Q: The target is an RloB domain-containing protein from Corynebacterium heidelbergense.

Target sequence: MGKFQRRSRGRSRSPRRPQQALRKRVLIVVEGSKGKSEQVYLQRWANDFGSPNFRVTVQAGCGEPSRVLDKCRDILDGEQNQGKDSYEHAVLVIDRDDHRKLDDVIAQCSGKKHGSTSLHVVVSNPQFEIWLLWHEIEYTAPVESKRLMKLVRKRELVNSKDCKVLSTRFPLEKYKDAVGRAQRSDSRATDSKYGKNPSSAMPWLIELLGG

Starting minibinder sequence: MKALIKAVHKALNLADNAITEMEEESAGDGELGYLVKLLMESLDRLWDDFLPVVEEVQKREAQ

A: All structures and outcomes here are computed predictions, and none has been tested experimentally.

Q: What does Lys10Ser/Asp44Glu/Leu51Asn do to the binder in the first trial?

A: It is predicted to weaken binding greatly. In the starting design, Lys10 on helix 1 forms a salt bridge with the target's Asp48. On helix 2, Asp44 pairs with target Arg55 and Leu51 rests against target Asn53. The variant cannot be placed reliably, so its contacts are unknown, and no single substitution can be blamed.

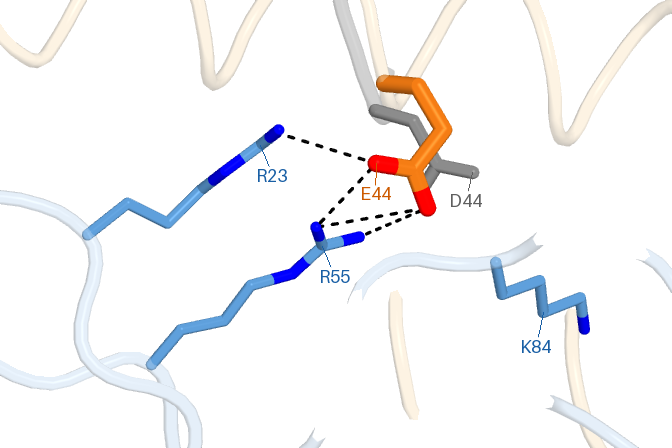
Asp44Glu, with the old side chain in gray, the new one in orange, and target Arg23, Arg55 and Lys84 in blue. Dashes in these pictures mark polar contacts in a single prediction; the description keeps to bonds found in a majority of the models.

Q: How does Lys10Val/Glu21Phe compare with the start?

A: It scores far below it. Hydrophobic side chains replace two helix 1 charges that pair with the target's Asp48 and Lys34, respectively. Losing those salt bridges is a plausible cause, although there is no trustworthy model of the new complex.

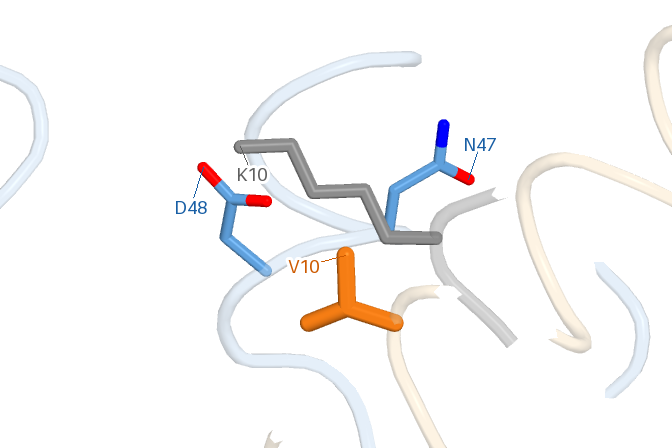
Lys10Val beside target Asn47 and Asp48.

Q: What about Lys10Asn alone?

A: It is predicted to be deleterious. The asparagine gives up the salt bridge to target Asp48, instead lying against target Asn47 and hydrogen bonding to it. Binder Lys6 also gains a hydrogen bond to the backbone of target Asp48. These gains apparently do not make up for the charge pair.

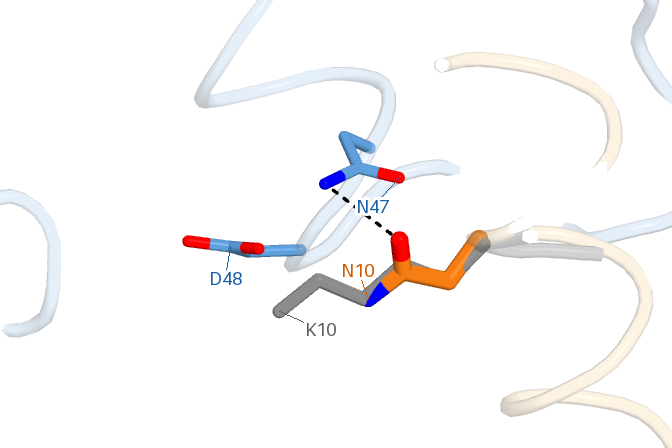
Lys10Asn with target Asn47 and Asp48.

Q: What happens with Asn17Asp/Glu24Arg/Glu55Ser?

A: It underperforms badly in silico, so the start remains the working design. There, Asn17 hydrogen bonds to target Gln43, Glu24 pairs with target Lys34, and Glu55 leans on target Leu22. An arginine at 24 could repel that lysine, but the variant has no dependable placement to support the idea.

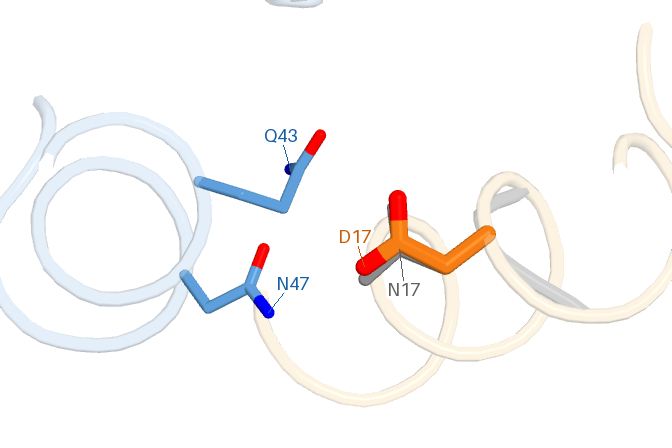
Asn17Asp near target Gln43 and Asn47, with the variant superimposed on the earlier design's pose.

Q: And Leu38Glu, on helix 2?

A: It is predicted to be neutral and is not kept. Leu38 has no consistent contact with the target, and the glutamate only grazes target Arg11. Binder Arg45 also comes near that arginine, placing two positive charges close together.

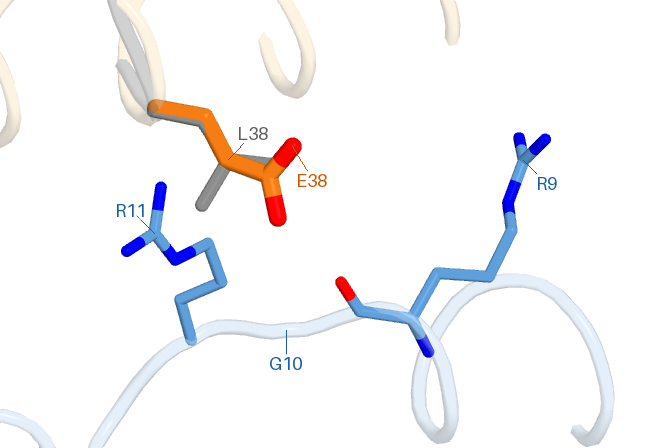
Leu38Glu near target Arg9, Gly10 and Arg11, with the old binder superimposed on the new pose.

Q: What does Leu51Phe do?

A: It is predicted to strengthen binding greatly, and this variant becomes the working design. Where leucine lies against only the target's Asn53, phenylalanine reaches from helix 2 across target Lys24, Asn53, Phe54 and Arg55. The broad, flat ring probably covers this surface, where a loop runs into a strand, better than leucine can.

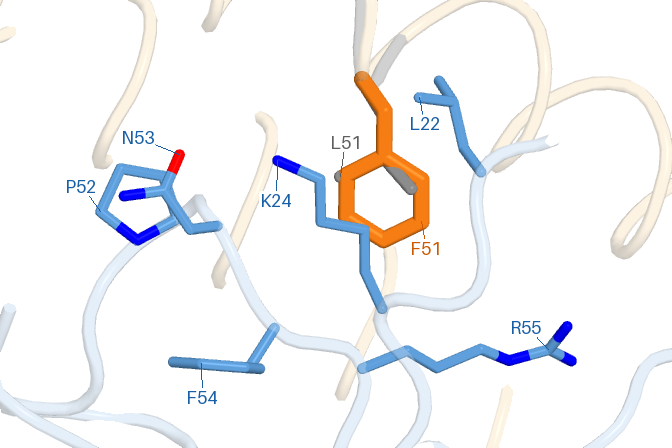
Leu51Phe among target Leu22, Lys24, Pro52, Asn53, Phe54 and Arg55, with the old binder superimposed on the new pose.

Q: From there, how does Tyr34Phe/Phe51Tyr fare?

A: It scores below the working design. Neither residue at binder position 34 engages the target steadily. Tyr51 merely brushes target Lys24, Pro52, Asn53 and Arg55, losing phenylalanine's close fit. The added hydroxyl may be hard to accommodate, though this trial does not separate the two substitutions.

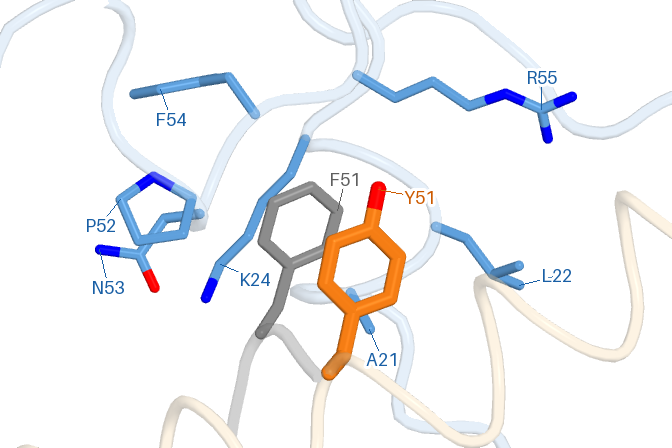
Phe51Tyr with target Ala21, Leu22, Lys24 and Pro52 through Arg55.

Q: What is the effect of Pro52Ala in the binder?

A: It scores level with the working design, and proline stays. Alanine generally suits a helix better, but neither residue makes lasting contact with the target. New packing between binder Asp48 and target Leu22 brings no evident benefit.

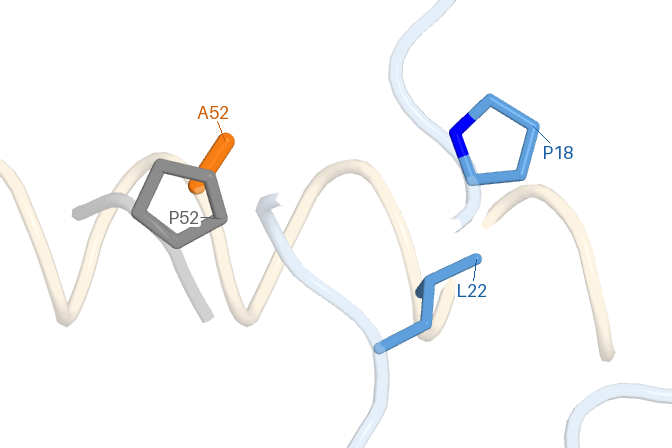
Binder Pro52Ala with target Pro18 and Leu22.

Q: How does Thr20Gln/Leu38Glu turn out?

A: It outperforms the working design in silico, and both substitutions are carried forward. Thr20 on helix 1 has no regular partner, whereas the longer glutamine hydrogen bonds to Gln59 on a target strand. Position 38 stays out of steady contact. Since Leu38Glu alone is neutral in the starting design, Gln20 is the likelier contributor, but it is not tried separately.

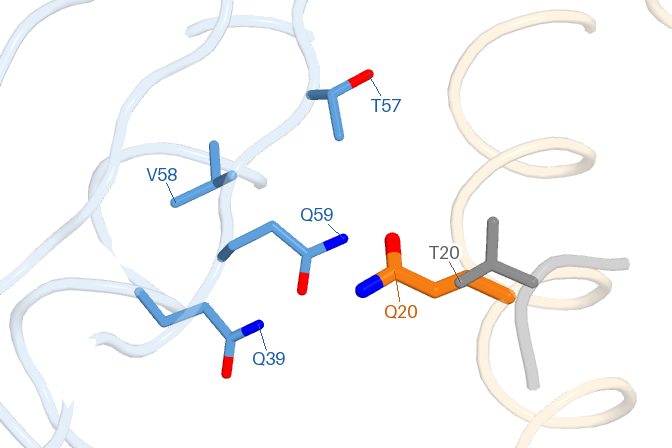
Thr20Gln with target Gln39, Thr57, Val58 and Gln59.

Q: What comes of Asn17Gln?

A: The prediction is neutral, so it is not adopted. In the working design, Asn17 only skims Gln43 and Asn47 on a target helix. Glutamine settles against the former and hydrogen bonds to the latter, while binder Glu55 gains a salt bridge to target Lys24. Extra contacts do not guarantee a better outcome.

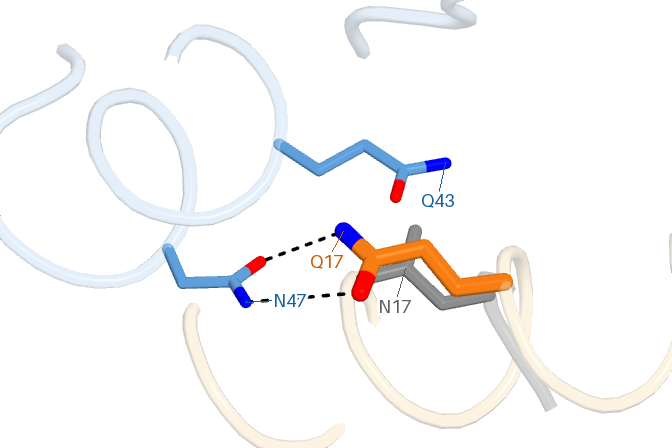
Asn17Gln beside target Gln43 and Asn47.

Q: And the pair Leu14Ile/Asn17Gln?

A: Predicted binding is essentially unchanged, and the pair is set aside. Like leucine, isoleucine at 14 makes only glancing contact with target Asn47. Gln17 again engages target Gln43 and Asn47, and binder Asn13 adds a hydrogen bond to the backbone of target Ala46.

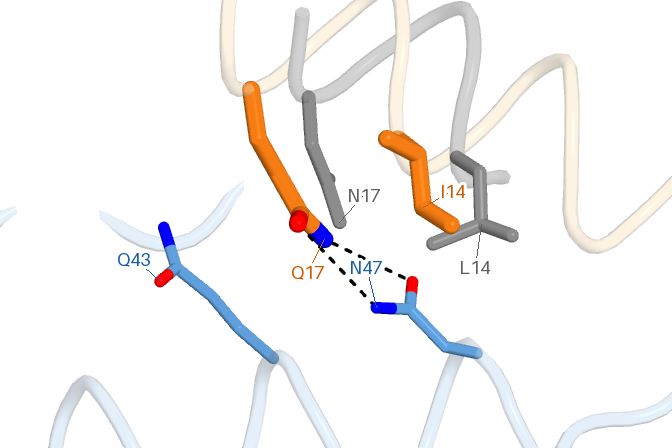
Asn17Gln and Leu14Ile with target Gln43 and Asn47.

Q: What does Lys6His/Asp48Glu do?

A: It is predicted to weaken binding. His6 hydrogen bonds to the backbone of the target's Asp48, a residue that Lys6 hardly reaches. At the binder's own position 48, glutamate keeps a negative charge near target Asp85. Binder Phe51 also loses its packing against target Arg55, which may explain the decline, though either substitution could be responsible.

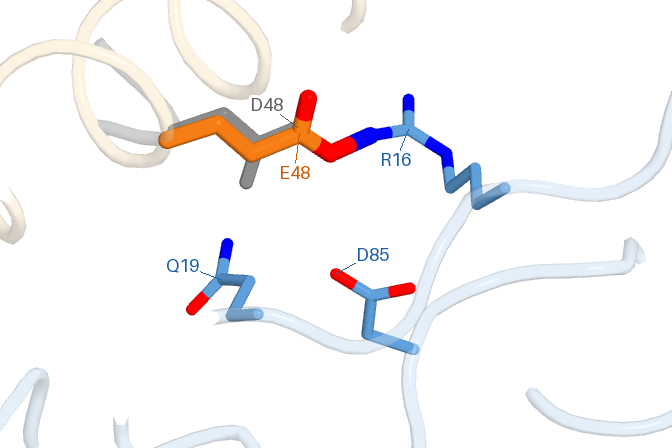
Binder Asp48Glu with target Arg16, Gln19 and Asp85.

Q: How about Ala15Leu/Asn17Gln?

A: It performs about as well as the working design in silico and is not retained. Position 15 has no stable target contact with either side chain. Gln17 makes its usual contacts with target Gln43 and Asn47, while binder Asn13 no longer rests against that asparagine.

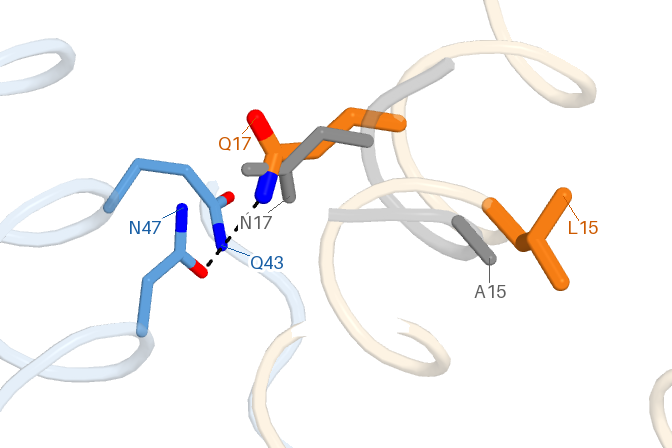
Asn17Gln and Ala15Leu with target Gln43 and Asn47.

Q: What is predicted for Leu43Gln/Phe51Leu?

A: The pair is predicted to be deleterious. Position 43 stays at the fringe of target Arg55, but Leu51 keeps only target Asn53 from the patch that the ring covers. Given the earlier Leu51Phe trial, losing the ring is the probable cause. A new salt bridge from binder Asp48 to target Arg23 does not rescue the variant.

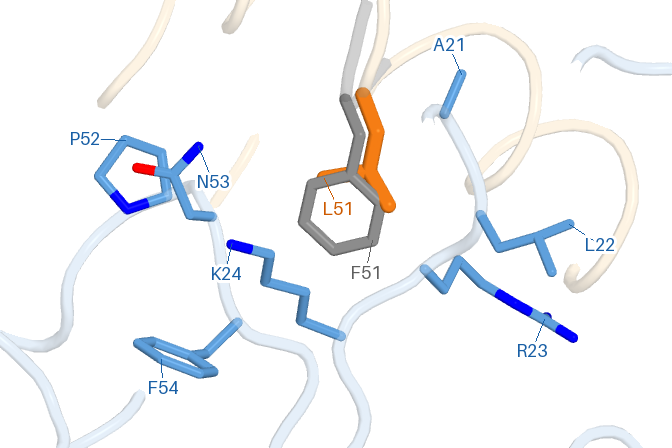
Phe51Leu with target Ala21 through Lys24 and Pro52 through Phe54.

Q: What happens when Leu14Ile/Asn17Gln/Pro52Ala are combined?

A: Together they score about the same as the working design, which stays as it is. Ile14 still just brushes target Asn47, Gln17 packs against target Gln43 and hydrogen bonds to target Asn47, and binder position 52 still has no steady partner.

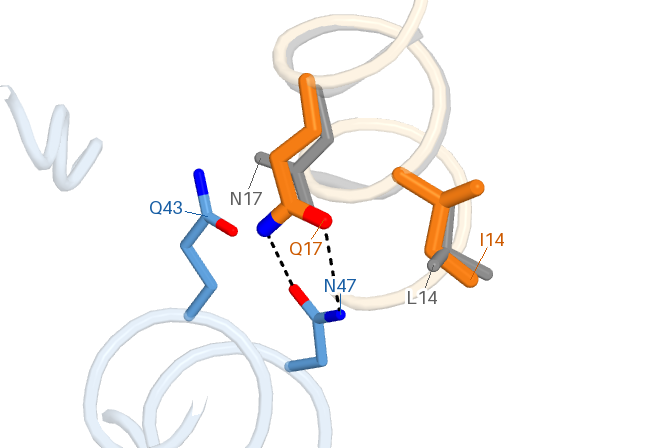
Asn17Gln and Leu14Ile beside target Gln43 and Asn47.

Q: And Glu38Val/Asp48Phe/Phe51Leu?

A: This variant scores far below the working design, and the binder shifts on the target. Position 38 remains unengaged. Phe48 removes the like-charge pairing with target Asp85 and lies against target Leu22, while Leu51 trades the ring's broad contact for target Pro52. Losing Phe51 probably matters, but the other substitutions may add to the damage.

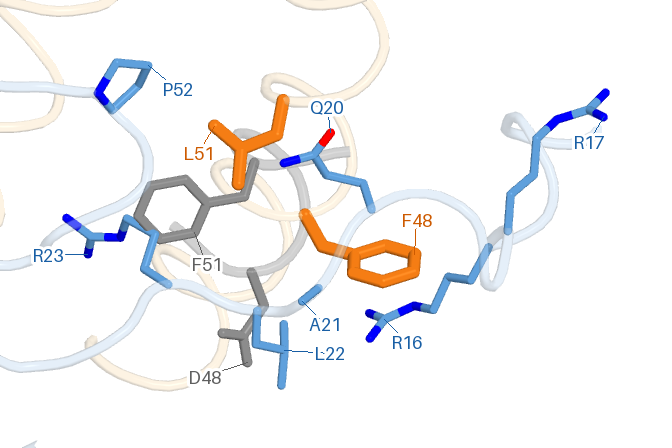
Phe51Leu and Asp48Phe with target Arg16, Arg17, Gln20 through Arg23, and Pro52.

Q: How does Asn17Gln/Tyr34Gly/Met40Arg fare?

A: It is predicted to be beneficial, and all three substitutions enter the working design. In place of asparagine's faint contacts, Gln17 packs against target Gln43 and hydrogen bonds to its backbone and to target Asn47. Binder Asn13 and Gln20 gain hydrogen bonds to the backbones of target Ala46 and Val58, respectively, and binder Leu14 closes onto target Asn47.

Gly34, like the tyrosine, has no steady partner. Met40 grazes target Arg55 and Lys84, whereas Arg40 puts a positive charge near that arginine, which looks unfavorable. Because Asn17Gln alone is neutral, the combination may seat helix 1 better, but the contacts do not show how.

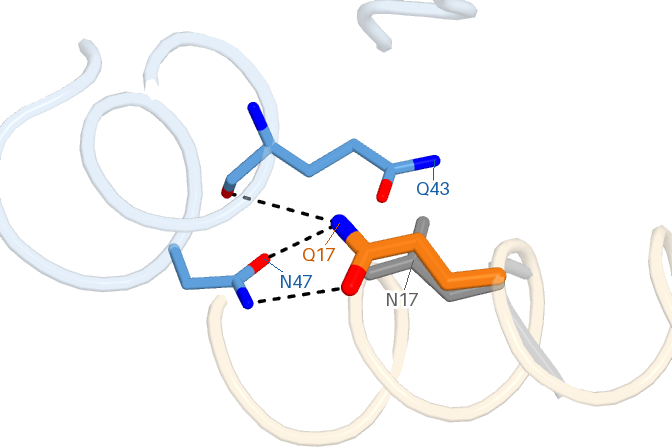
Asn17Gln with target Gln43 and Asn47.

Q: What does Leu14Gln/Gln17Asp/Asp48Asn do?

A: It underperforms the working design in silico. Gln14 loosens leucine's contact with target Asn47. The shorter Asp17 still meets target Gln43 and Asn47 but loses the backbone hydrogen bond. Asn48 removes the negative charge near target Asp85 and touches it only lightly. The helix 1 losses may outweigh that relief, though the effects cannot be separated.

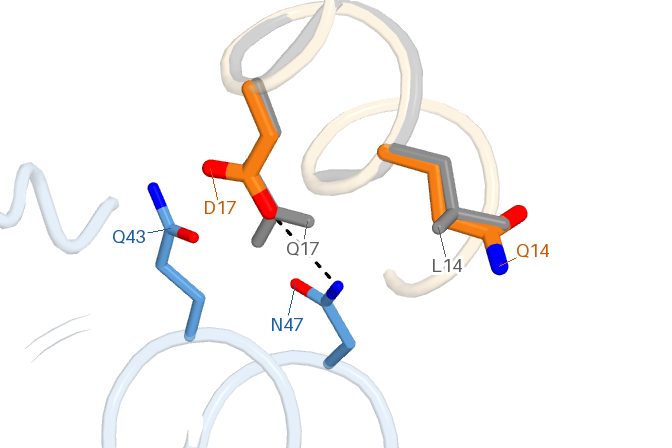
Gln17Asp and Leu14Gln with target Gln43 and Asn47.

Q: Which design is best overall?

A: The one carrying Asn17Gln/Thr20Gln/Tyr34Gly/Leu38Glu/Met40Arg/Leu51Phe. It scores far above the start, and its interface is predicted with confidence.

Final sequence: MKALIKAVHKALNLADQAIQEMEEESAGDGELGGLVKELRESLDRLWDDFFPVVEEVQKREAQ

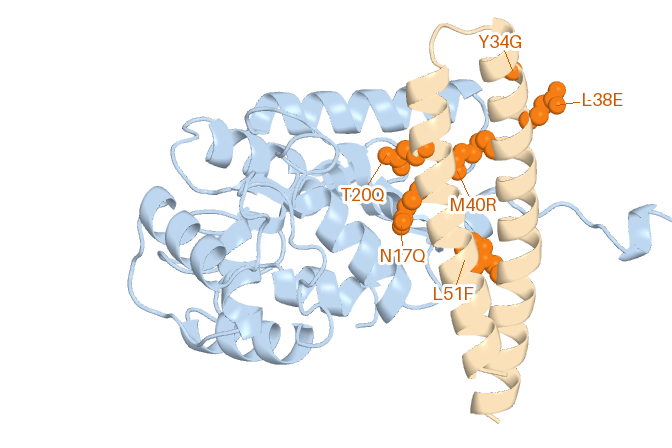
The whole final complex, with the target in pale blue, the binder in pale orange, and side chains that differ from the start as orange spheres.

Q: So what does this target want from a binder?

A: Most clearly, the predictions favor phenylalanine at binder position 51, spread over target Lys24 and Asn53 through Arg55. Nearby, binder Ile5, His9, Phe50 and Val54 pack around target Pro52, with His9 hydrogen bonding to that loop's backbone, and binder Trp47 lies against target Arg55. These supporting positions are never varied, so their preferences are untested.

Along helix 1, the favored design has amides at 13, 17 and 20 that hydrogen bond to the target, plus leucine at 14 against target Asn47. The glutamines at 17 and 20 accompany gains only in combination with other substitutions.

The predictions also favor keeping complementary charges: binder Lys10 with target Asp48, binder Asp16 and Asp44 with target Arg55, binder Glu21 and Glu24 with target Lys34, and binder Glu55 with target Lys24. Of these, only Lys10 is probed alone.

They argue against leucine or, less directly, tyrosine at 51, and against giving up those salt bridges. They show no gain from changing binder position 38 or 52 alone, and no variant that removes the like charge near target Asp85 comes out ahead, although each carries other substitutions too.